# Changing a minibinder against dTDP-4-dehydrorhamnose 3,5-epimerase

The surface this binder covers is a stretch of strands and neighbouring loops on dTDP-4-dehydrorhamnose 3,5-epimerase from Alphaproteobacteria. All structures and effects on binding described here come from computation, not experiment.

Target: MRVSRAAMPEVAIIETDAVQDERGAFARLVCVEALAAAGLPFRPVQISRSCNRRAGTLRGMHLQRAPHGETKLVQALRGRAFDVALDLRPGPGFGRWCAVELRPGRAVMIPKGFAHGFLTLEDETELLYATDHPWTPGAEAGVRWDDPAFAIGWPEPPRALSPRDAAHPLRDGSAAPAA

Starting binder, 70 residues: GFSKKSKYIGVDPDNKEYRGISAYQIPKLNIEETKETLEALEKYKDYPGFRISKDVVEKFLKERLKELEQ

Here is the predicted structure of the unmutated complex.
Amino acid sequence: MRVSRAAMPEVAIIETDAVQDERGAFARLVCVEALAAAGLPFRPVQISRSCNRRAGTLRGMHLQRAPHGETKLVQALRGRAFDVALDLRPGPGFGRWCAVELRPGRAVMIPKGFAHGFLTLEDETELLYATDHPWTPGAEAGVRWDDPAFAIGWPEPPRALSPRDAAHPLRDGSAAPAA
Amino acid sequence: GFSKKSKYIGVDPDNKEYRGISAYQIPKLNIEETKETLEALEKYKDYPGFRISKDVVEKFLKERLKELEQ
């Protein structure tokens, strides 16, 4: 297991190699002890799978509000995704973002106060999420994926997007940049 | 790795990592940072992670540069 920091050092990148033989492969997806030894203490309480039929599926930008904030460990089980972390913490880092391409063997750890979203780059892309806080519907929040104030650099327009993710209000509404 | 010349816009093509700047950060830039960020945007505008946002980011940076040069 190799750990590095993304362009925003609050975001960690975790890489693992699968053990392969003629029967197939074994990969440990989460090891709490290895993460703690790497300075990333993490106690997941929910593990979920996102299955995305088409390339160009966008989900995001999502977080849970304090005090229900969650750290997310996100990895691809299949396919590839352009995965975005957006800093929404009050303070000097507000509105910074970075992106990492996810593939099998590569995970990203996104801390509390960051919004998360992704765009799938292949058909049948599957992501695994491990989170250290339960899903809490009253604490759900989001920002719009295409809000020009954040200027997230998606590689392609989405081909599939939920009505909810399409309907997040623009920040300030009237502050959209002139085209 | 990322270029040390720009801390706001960058591509690490070997690791498939990207960073960008938002409208919330641009007003905090001084003149040198604004010029460096415009150069980085031009260098990386065709990489994934900038294709949709490049025109918006360029517009904000050019407006900031104009403000700073007055």
């Amino acid at each position: 297991m190799r750990v590095s920091r993304a362009a925003m050092p609050e975001v960690a990148i975790i890489e693992t190699d699968a053990v392969q033989d003629e029967r197939g492969a074994f990969a440990r997806l989460v090891c709490v002890e290895a993460l703690a030894a790497a300075g990333l203490p993490f106690r997941p309480v929910q593990i979920s799978r996102s299955c995305n039929r088409r390339a160009g599926t966008l989900r995001g930008m999502h977080l849970q509000r304090a005090p229900h904030g969650e750290t997310k460990l996100v990895q691809a089980l299949r396919g590839r995704a352009f995965d975005v972390a957006l800093d929404l913490r009050p303070g000097p880092g507000f509105g910074r973002w970075c992106a990492v391409e996810l593939r099998p063997g590569r995970a990203v750890m996104i801390p509390k106060g960051f919004a998360h979203g992704f765009l799938t780059l292949e058909d049948e892309t599957e992501l695994l999420y491990a989170t250290d806080h339960p899903w809490t519907p009253g604490a759900e929040a989001g920002v719009r994926w295409d809000d020009p104030a954040f200027a997230i650099g998606w590689p392609e327009p989405p081909r599939a997007l939920s009505p909810r993710d399409a309907a997040h209000p623009l920040r300030d509404g009237s502050a959209a940049p002139a085209a | 790795g990322f270029s040390k010349k720009s801390k706001y816009i960058g591509v690490d093509p070997d690791n498939k990592e990207y960073r960008g700047i938002s409208a919330y950060q641009i007003p905090k830039l001084n003149i040198e940072e604004t010029k460096e960020t415009l150069e980085a945007l031009e260098k990386y505008k065709d990489y994934p992670g900038f294709r949709i946002s490049k025109d918006v980011v360029e517009k904000f940076l050019k407006e900031r540069l104009k403000e700073l040069e007055q």

Each candidate changes the running best, initially the starting binder, and is compared with it.

## Q25K

Binder loop residue Gln25 hydrogen-bonds to the target backbone at Pro92 and Phe94 and packs against Arg96. Does Q25K help or harm binding?

Prediction: It harms binding greatly, leaving no reliable binding arrangement. Lysine may fail to reproduce the amide's hydrogen bonds, and it brings positive charge near target Arg96.

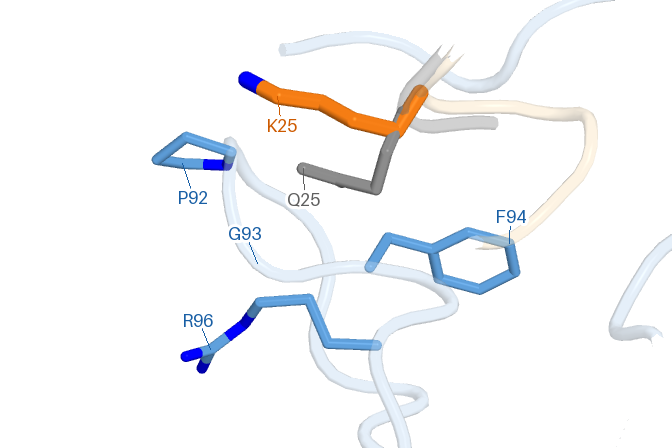
Q25K beside target Pro92, Phe94 and Arg96, with the old side chain gray, the new one orange and target residues blue. In every panel, a dashed line is a polar contact in that particular model; some don't hold up in repeat predictions, and the text doesn't count them.

## K5Y

Binder Lys5, in a loop, makes no lasting target contact. What consequence does K5Y have for binding?

Prediction: Essentially none. Tyrosine finds no steady partner either, which probably explains the indifference. The starting binder remains the running best.

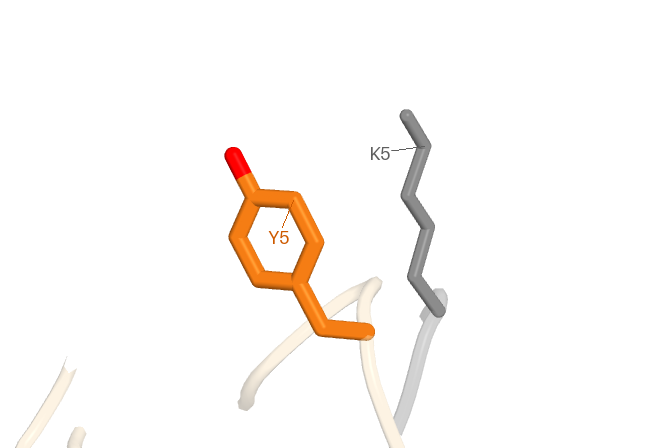
K5Y, with no target residue close enough to draw.

## K16G

Binder strand residue Lys16 rests against target Glu101, and their backbones hydrogen-bond. How does K16G affect recognition of the target?

Prediction: Recognition improves, and this candidate becomes the running best. Glycine only grazes the target, but binder Asn15 gains contacts with target Ser4 and Ile13, and binder Glu17 with target Ala6. Glycine's flexibility may let these neighbours settle, outweighing the loss of Glu17's salt bridge to target Arg106 and of contacts from binder Phe2 and Gly49.

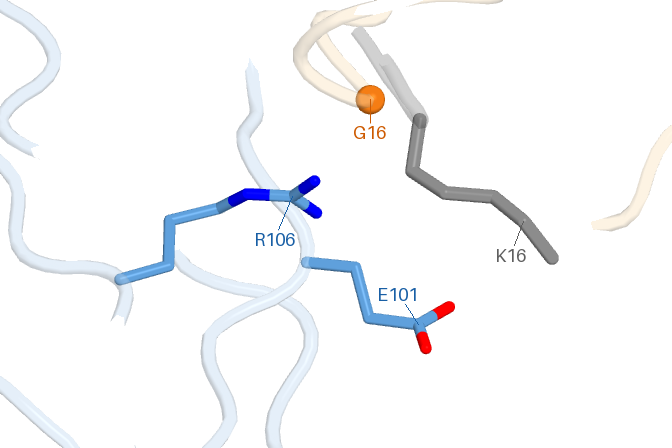
K16G beside target Glu101 and Arg106.

## Y18I and F60M

Binder strand residue Tyr18 packs against target Phe82 and Ala99, pairing backbones with the latter. Binder helix residue Phe60 only brushes target Pro148. Do Y18I and F60M make a weaker binder?

Prediction: No, a stronger one. Ile18 keeps those contacts and adds target Trp97, Met60 still brushes Pro148, and binder Ser53 gains a hydrogen bond to target Ala151's backbone. Isoleucine suits strands and may fit this hydrophobic patch better, though neither change is tested alone. Both join K16G in the running best, the base for what follows.

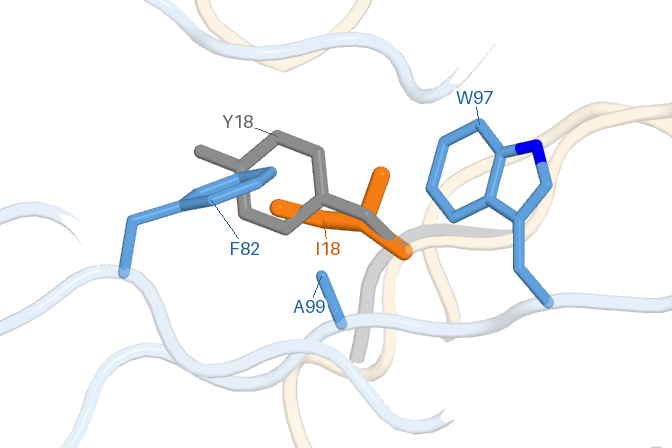
Y18I beside target Phe82, Trp97 and Ala99.

## I21V

Binder loop residue Ile21 lightly touches target Trp97, Phe150 and Ala151. True or false: I21V makes a weaker binder?

Prediction: True, it becomes weaker. Valine makes the same light contacts, so these do not explain the loss.

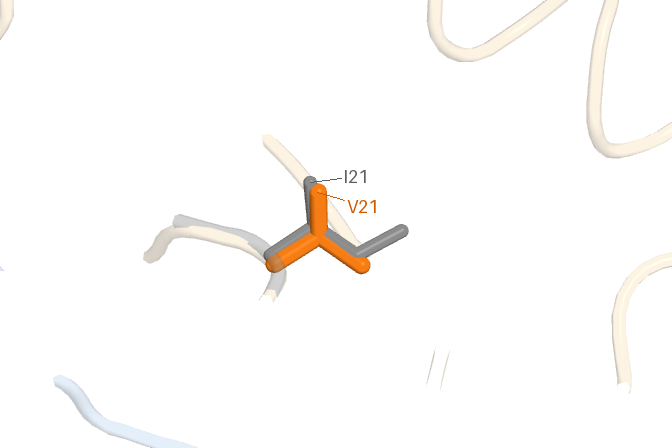
I21V, with no target residue close enough to draw.

## N15H

Binder loop residue Asn15 hydrogen-bonds to target Ser4 and packs against Ile13. Is N15H a help or a harm to binding?

Prediction: A harm. Histidine keeps both partners, and new hydrogen bonds link the nearby binder backbone to target Arg106 and Glu101. However, binder Glu17 and Ile18 lose packing on target Cys98 and Ala99, and binder Ser53 loses its hydrogen bond. The ring may nudge the adjoining strand out of place.

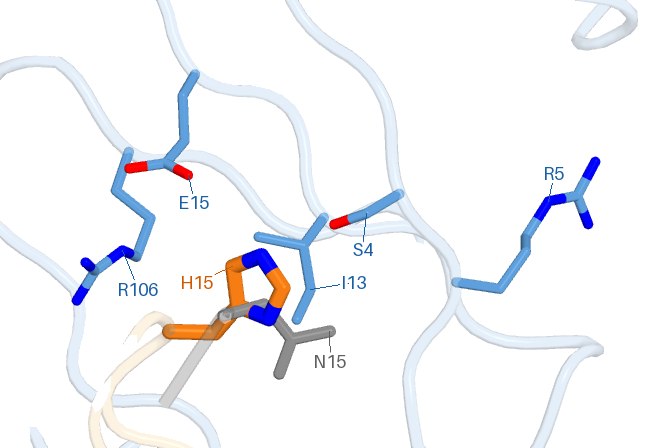
N15H beside target Ser4, Ile13 and Arg106.

## G20V

Binder loop residue Gly20 just grazes target Trp97. What does G20V do to binding?

Prediction: Binding becomes much weaker, with no dependable placement on the target. There may be no room for a branched side chain, or the loop may need a backbone shape that favors glycine.

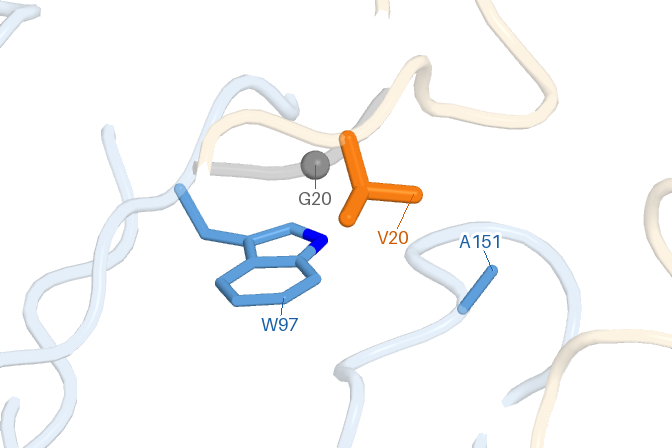
G20V beside target Trp97 and Ala151.

## P48S

Binder loop residue Pro48 lies lightly against target Gly153, Trp154 and Pro155. How well does the binder recognise the target after P48S?

Prediction: Recognition suffers. Serine skims only Trp154 and Pro155, and binder Ile18 loses its packing on target Trp97. Proline's rigidity may help hold the binder in shape.

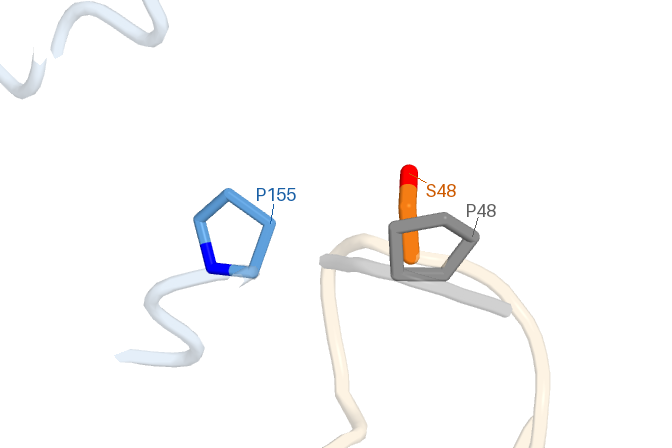
P48S beside target Pro155.

## E17K

Binder strand residue Glu17 packs against target Ala6, Ala7 and Cys98 and hydrogen-bonds to Ala7's backbone. Might E17K weaken the binder?

Prediction: Yes, greatly. Lysine instead meets target Ile13 and the backbone of Arg5, while binder Asn15 loses its hold on target Ser4 and Ile13. Lysine cannot accept a hydrogen bond as glutamate does, and its new position may displace Asn15.

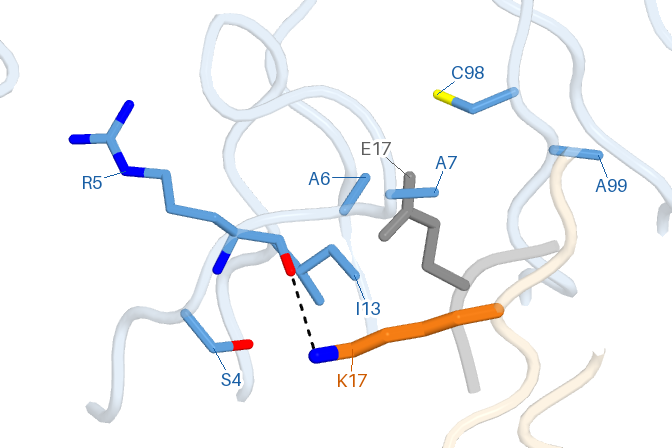
E17K beside target Arg5, Ala6, Ala7, Ile13 and Cys98.

## Y24I and P27K

Binder loop residue Tyr24 packs among target Phe94, Ala149, Phe150, Gly173, Ala175 and Ala176, and hydrogen-bonds to Arg171. Binder Pro27 has no steady partner. True or false: Y24I with P27K weakens binding?

Prediction: True, and by a wide margin. Ile24 touches only Phe94, Phe150 and Arg171, without the hydrogen bond, while Lys27 finds no partner. Binder Lys28 and Ser53 also lose hydrogen bonds. Removing tyrosine's ring and hydroxyl is a plausible cause, but losing proline could contribute.

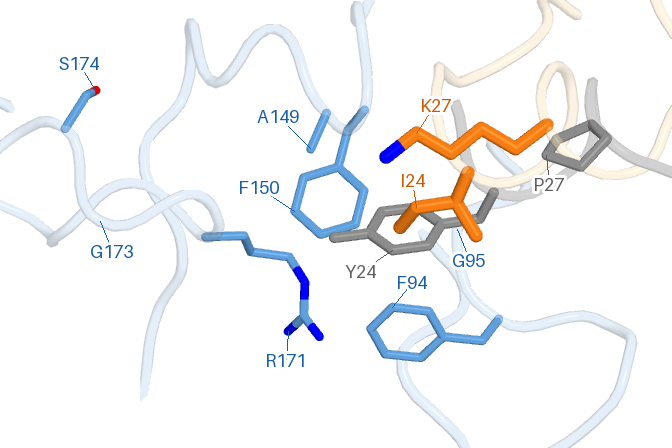
Y24I and P27K, with target Phe94, Ala149, Phe150 and Arg171.

## G49S and F50T

Binder loop residue Gly49 skims target Phe82, Trp97, Gly153 and Pro155, and its neighbour Phe50 skims Gly153. Do G49S and F50T help or harm binding?

Prediction: They harm it severely. Ser49 packs against target Phe82, and Thr50 has no lasting contact. So little contact is lost that a disturbed loop shape seems a likelier cause, through either change.

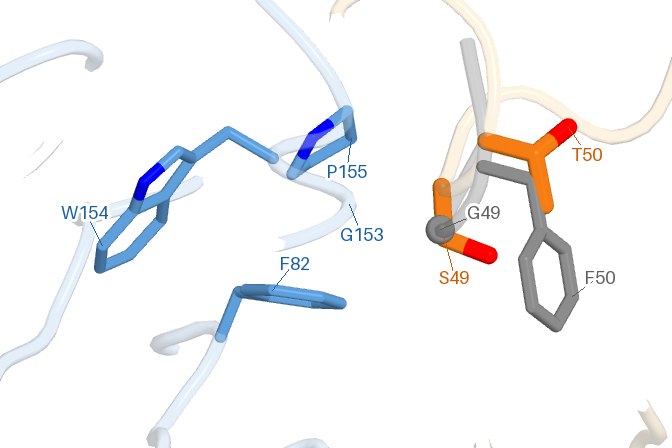
G49S and F50T beside target Phe82, Gly153 and Pro155.

## E17I and R19A

In the binder's strand, Glu17 contacts target Ala6, Ala7 and Cys98, and Arg19 packs against Ala7. What follows for binding from E17I with R19A?

Prediction: Binding becomes weaker. Ala19 hardly reaches the target. Ile17, like lysine earlier, lies on target Ile13, and binder Asn15 again loses target Ser4 and Ile13. This suggests that glutamate helps organise the region, although R19A may share the blame.

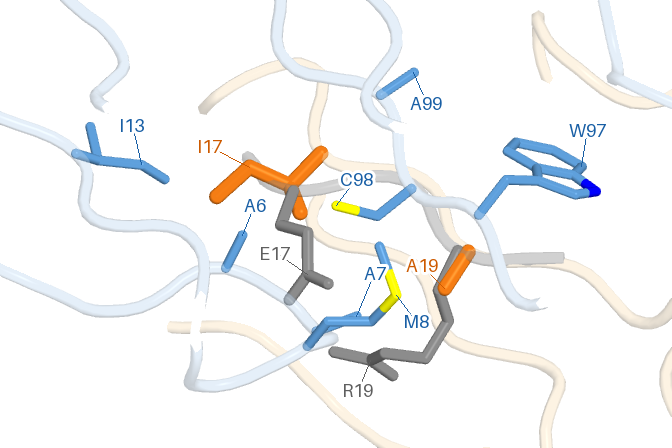
E17I and R19A beside target Ala6, Ala7, Ile13 and Cys98.

## G49M and F50N

Binder Gly49 and Phe50 both sit lightly against the target loop around Gly153. What is the effect of G49M with F50N on recognition?

Prediction: Recognition suffers badly. Both new residues only graze the target. Binder Arg51 gains a salt bridge to target Glu156, but binder Ile18 loses target Trp97. Again, the binder's loop may be distorted.

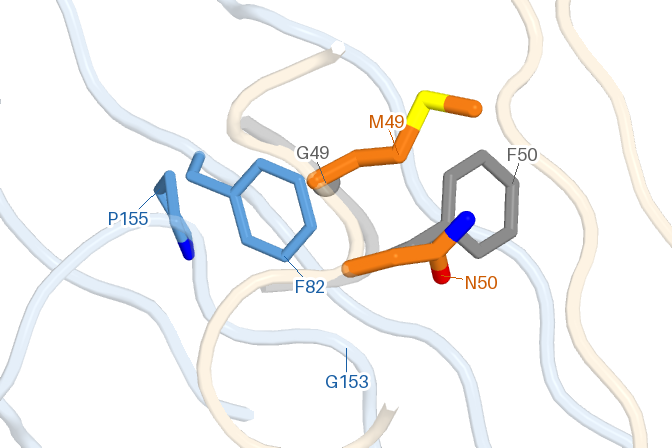
G49M and F50N beside target Phe82, Gly153 and Pro155.

## F50N

Binder Phe50 has only faint contact with target Gly153. Does F50N alone make a weaker binder?

Prediction: Yes, a far weaker one. Asn50 forms a backbone hydrogen bond with target Trp154, but the binder shifts: its Asn15 loses target Ser4, and its Tyr24 loses target Gly173 and Ala175. Phenylalanine may support the binder's own structure. Its removal could explain both paired changes at this loop, leaving Gly49's importance unresolved.

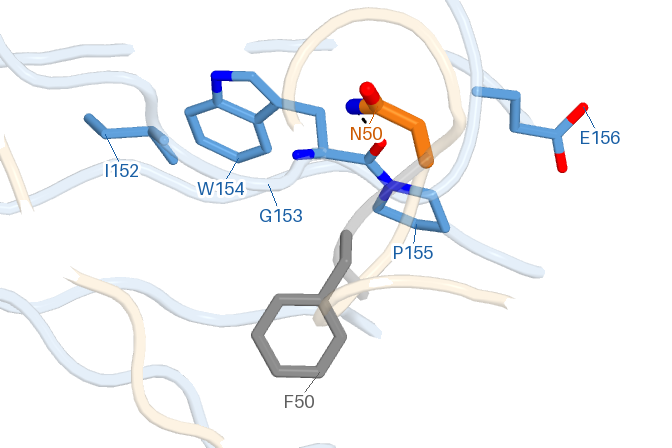
F50N beside target Gly153, Trp154 and Pro155.

## N15G

Binder Asn15 holds target Ser4 by a hydrogen bond and rests on Ile13. True or false: N15G weakens the binder?

Prediction: True, severely. Glycine loses both partners and makes only a backbone hydrogen bond to target Arg106. The neighbouring strand's packing and binder Ser53's hydrogen bond suffer as with histidine. Asparagine seems sized to anchor this spot without disturbing its neighbours.

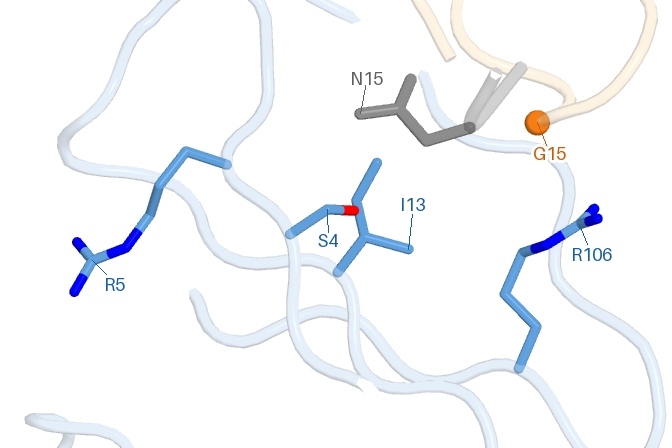
N15G beside target Ser4, Ile13 and Arg106.

## The design with K16G, Y18I and F60M

The overall best carries these three changes. It is predicted to bind far better than the starting binder, with a confidently modelled interface.

Final binder: GFSKKSKYIGVDPDNGEIRGISAYQIPKLNIEETKETLEALEKYKDYPGFRISKDVVEKMLKERLKELEQ

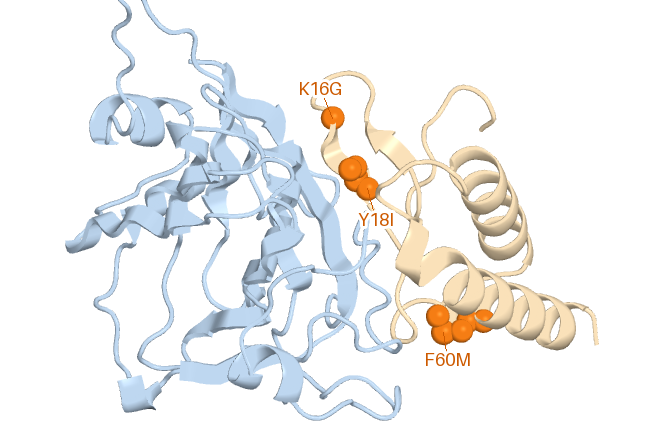
The final complex, with the target pale blue, the binder pale orange and side chains that differ from the start as orange spheres.

## What this target wants from a binder

Along the binder's strand and its approach, the predictions favor Asn15 against target Ser4 and Ile13, a flexible Gly16, and Glu17 reaching target Ala7's backbone. Hydrophobic Ile18 fits target Phe82, Trp97 and Ala99, though its benefit is seen only alongside Met60.

In the following binder loop, they favor aromatic Tyr24 between target Phe94, Phe150 and Arg171, with the caveat that it is changed only together with Pro27, and neutral, polar Gln25 beside target Arg96. Binder Ser22, Ala23, Lys28 and Arg51 to Ser53 add backbone-directed hydrogen bonds and packing, but their alternatives are untested.

The predictions argue against lysine at binder positions 17 and 25, histidine or glycine at 15, and valine at 20. They also favor keeping binder Ile21, Pro48 and Phe50: like Gly20, these hardly touch the target, yet replacing them weakens modelled binding.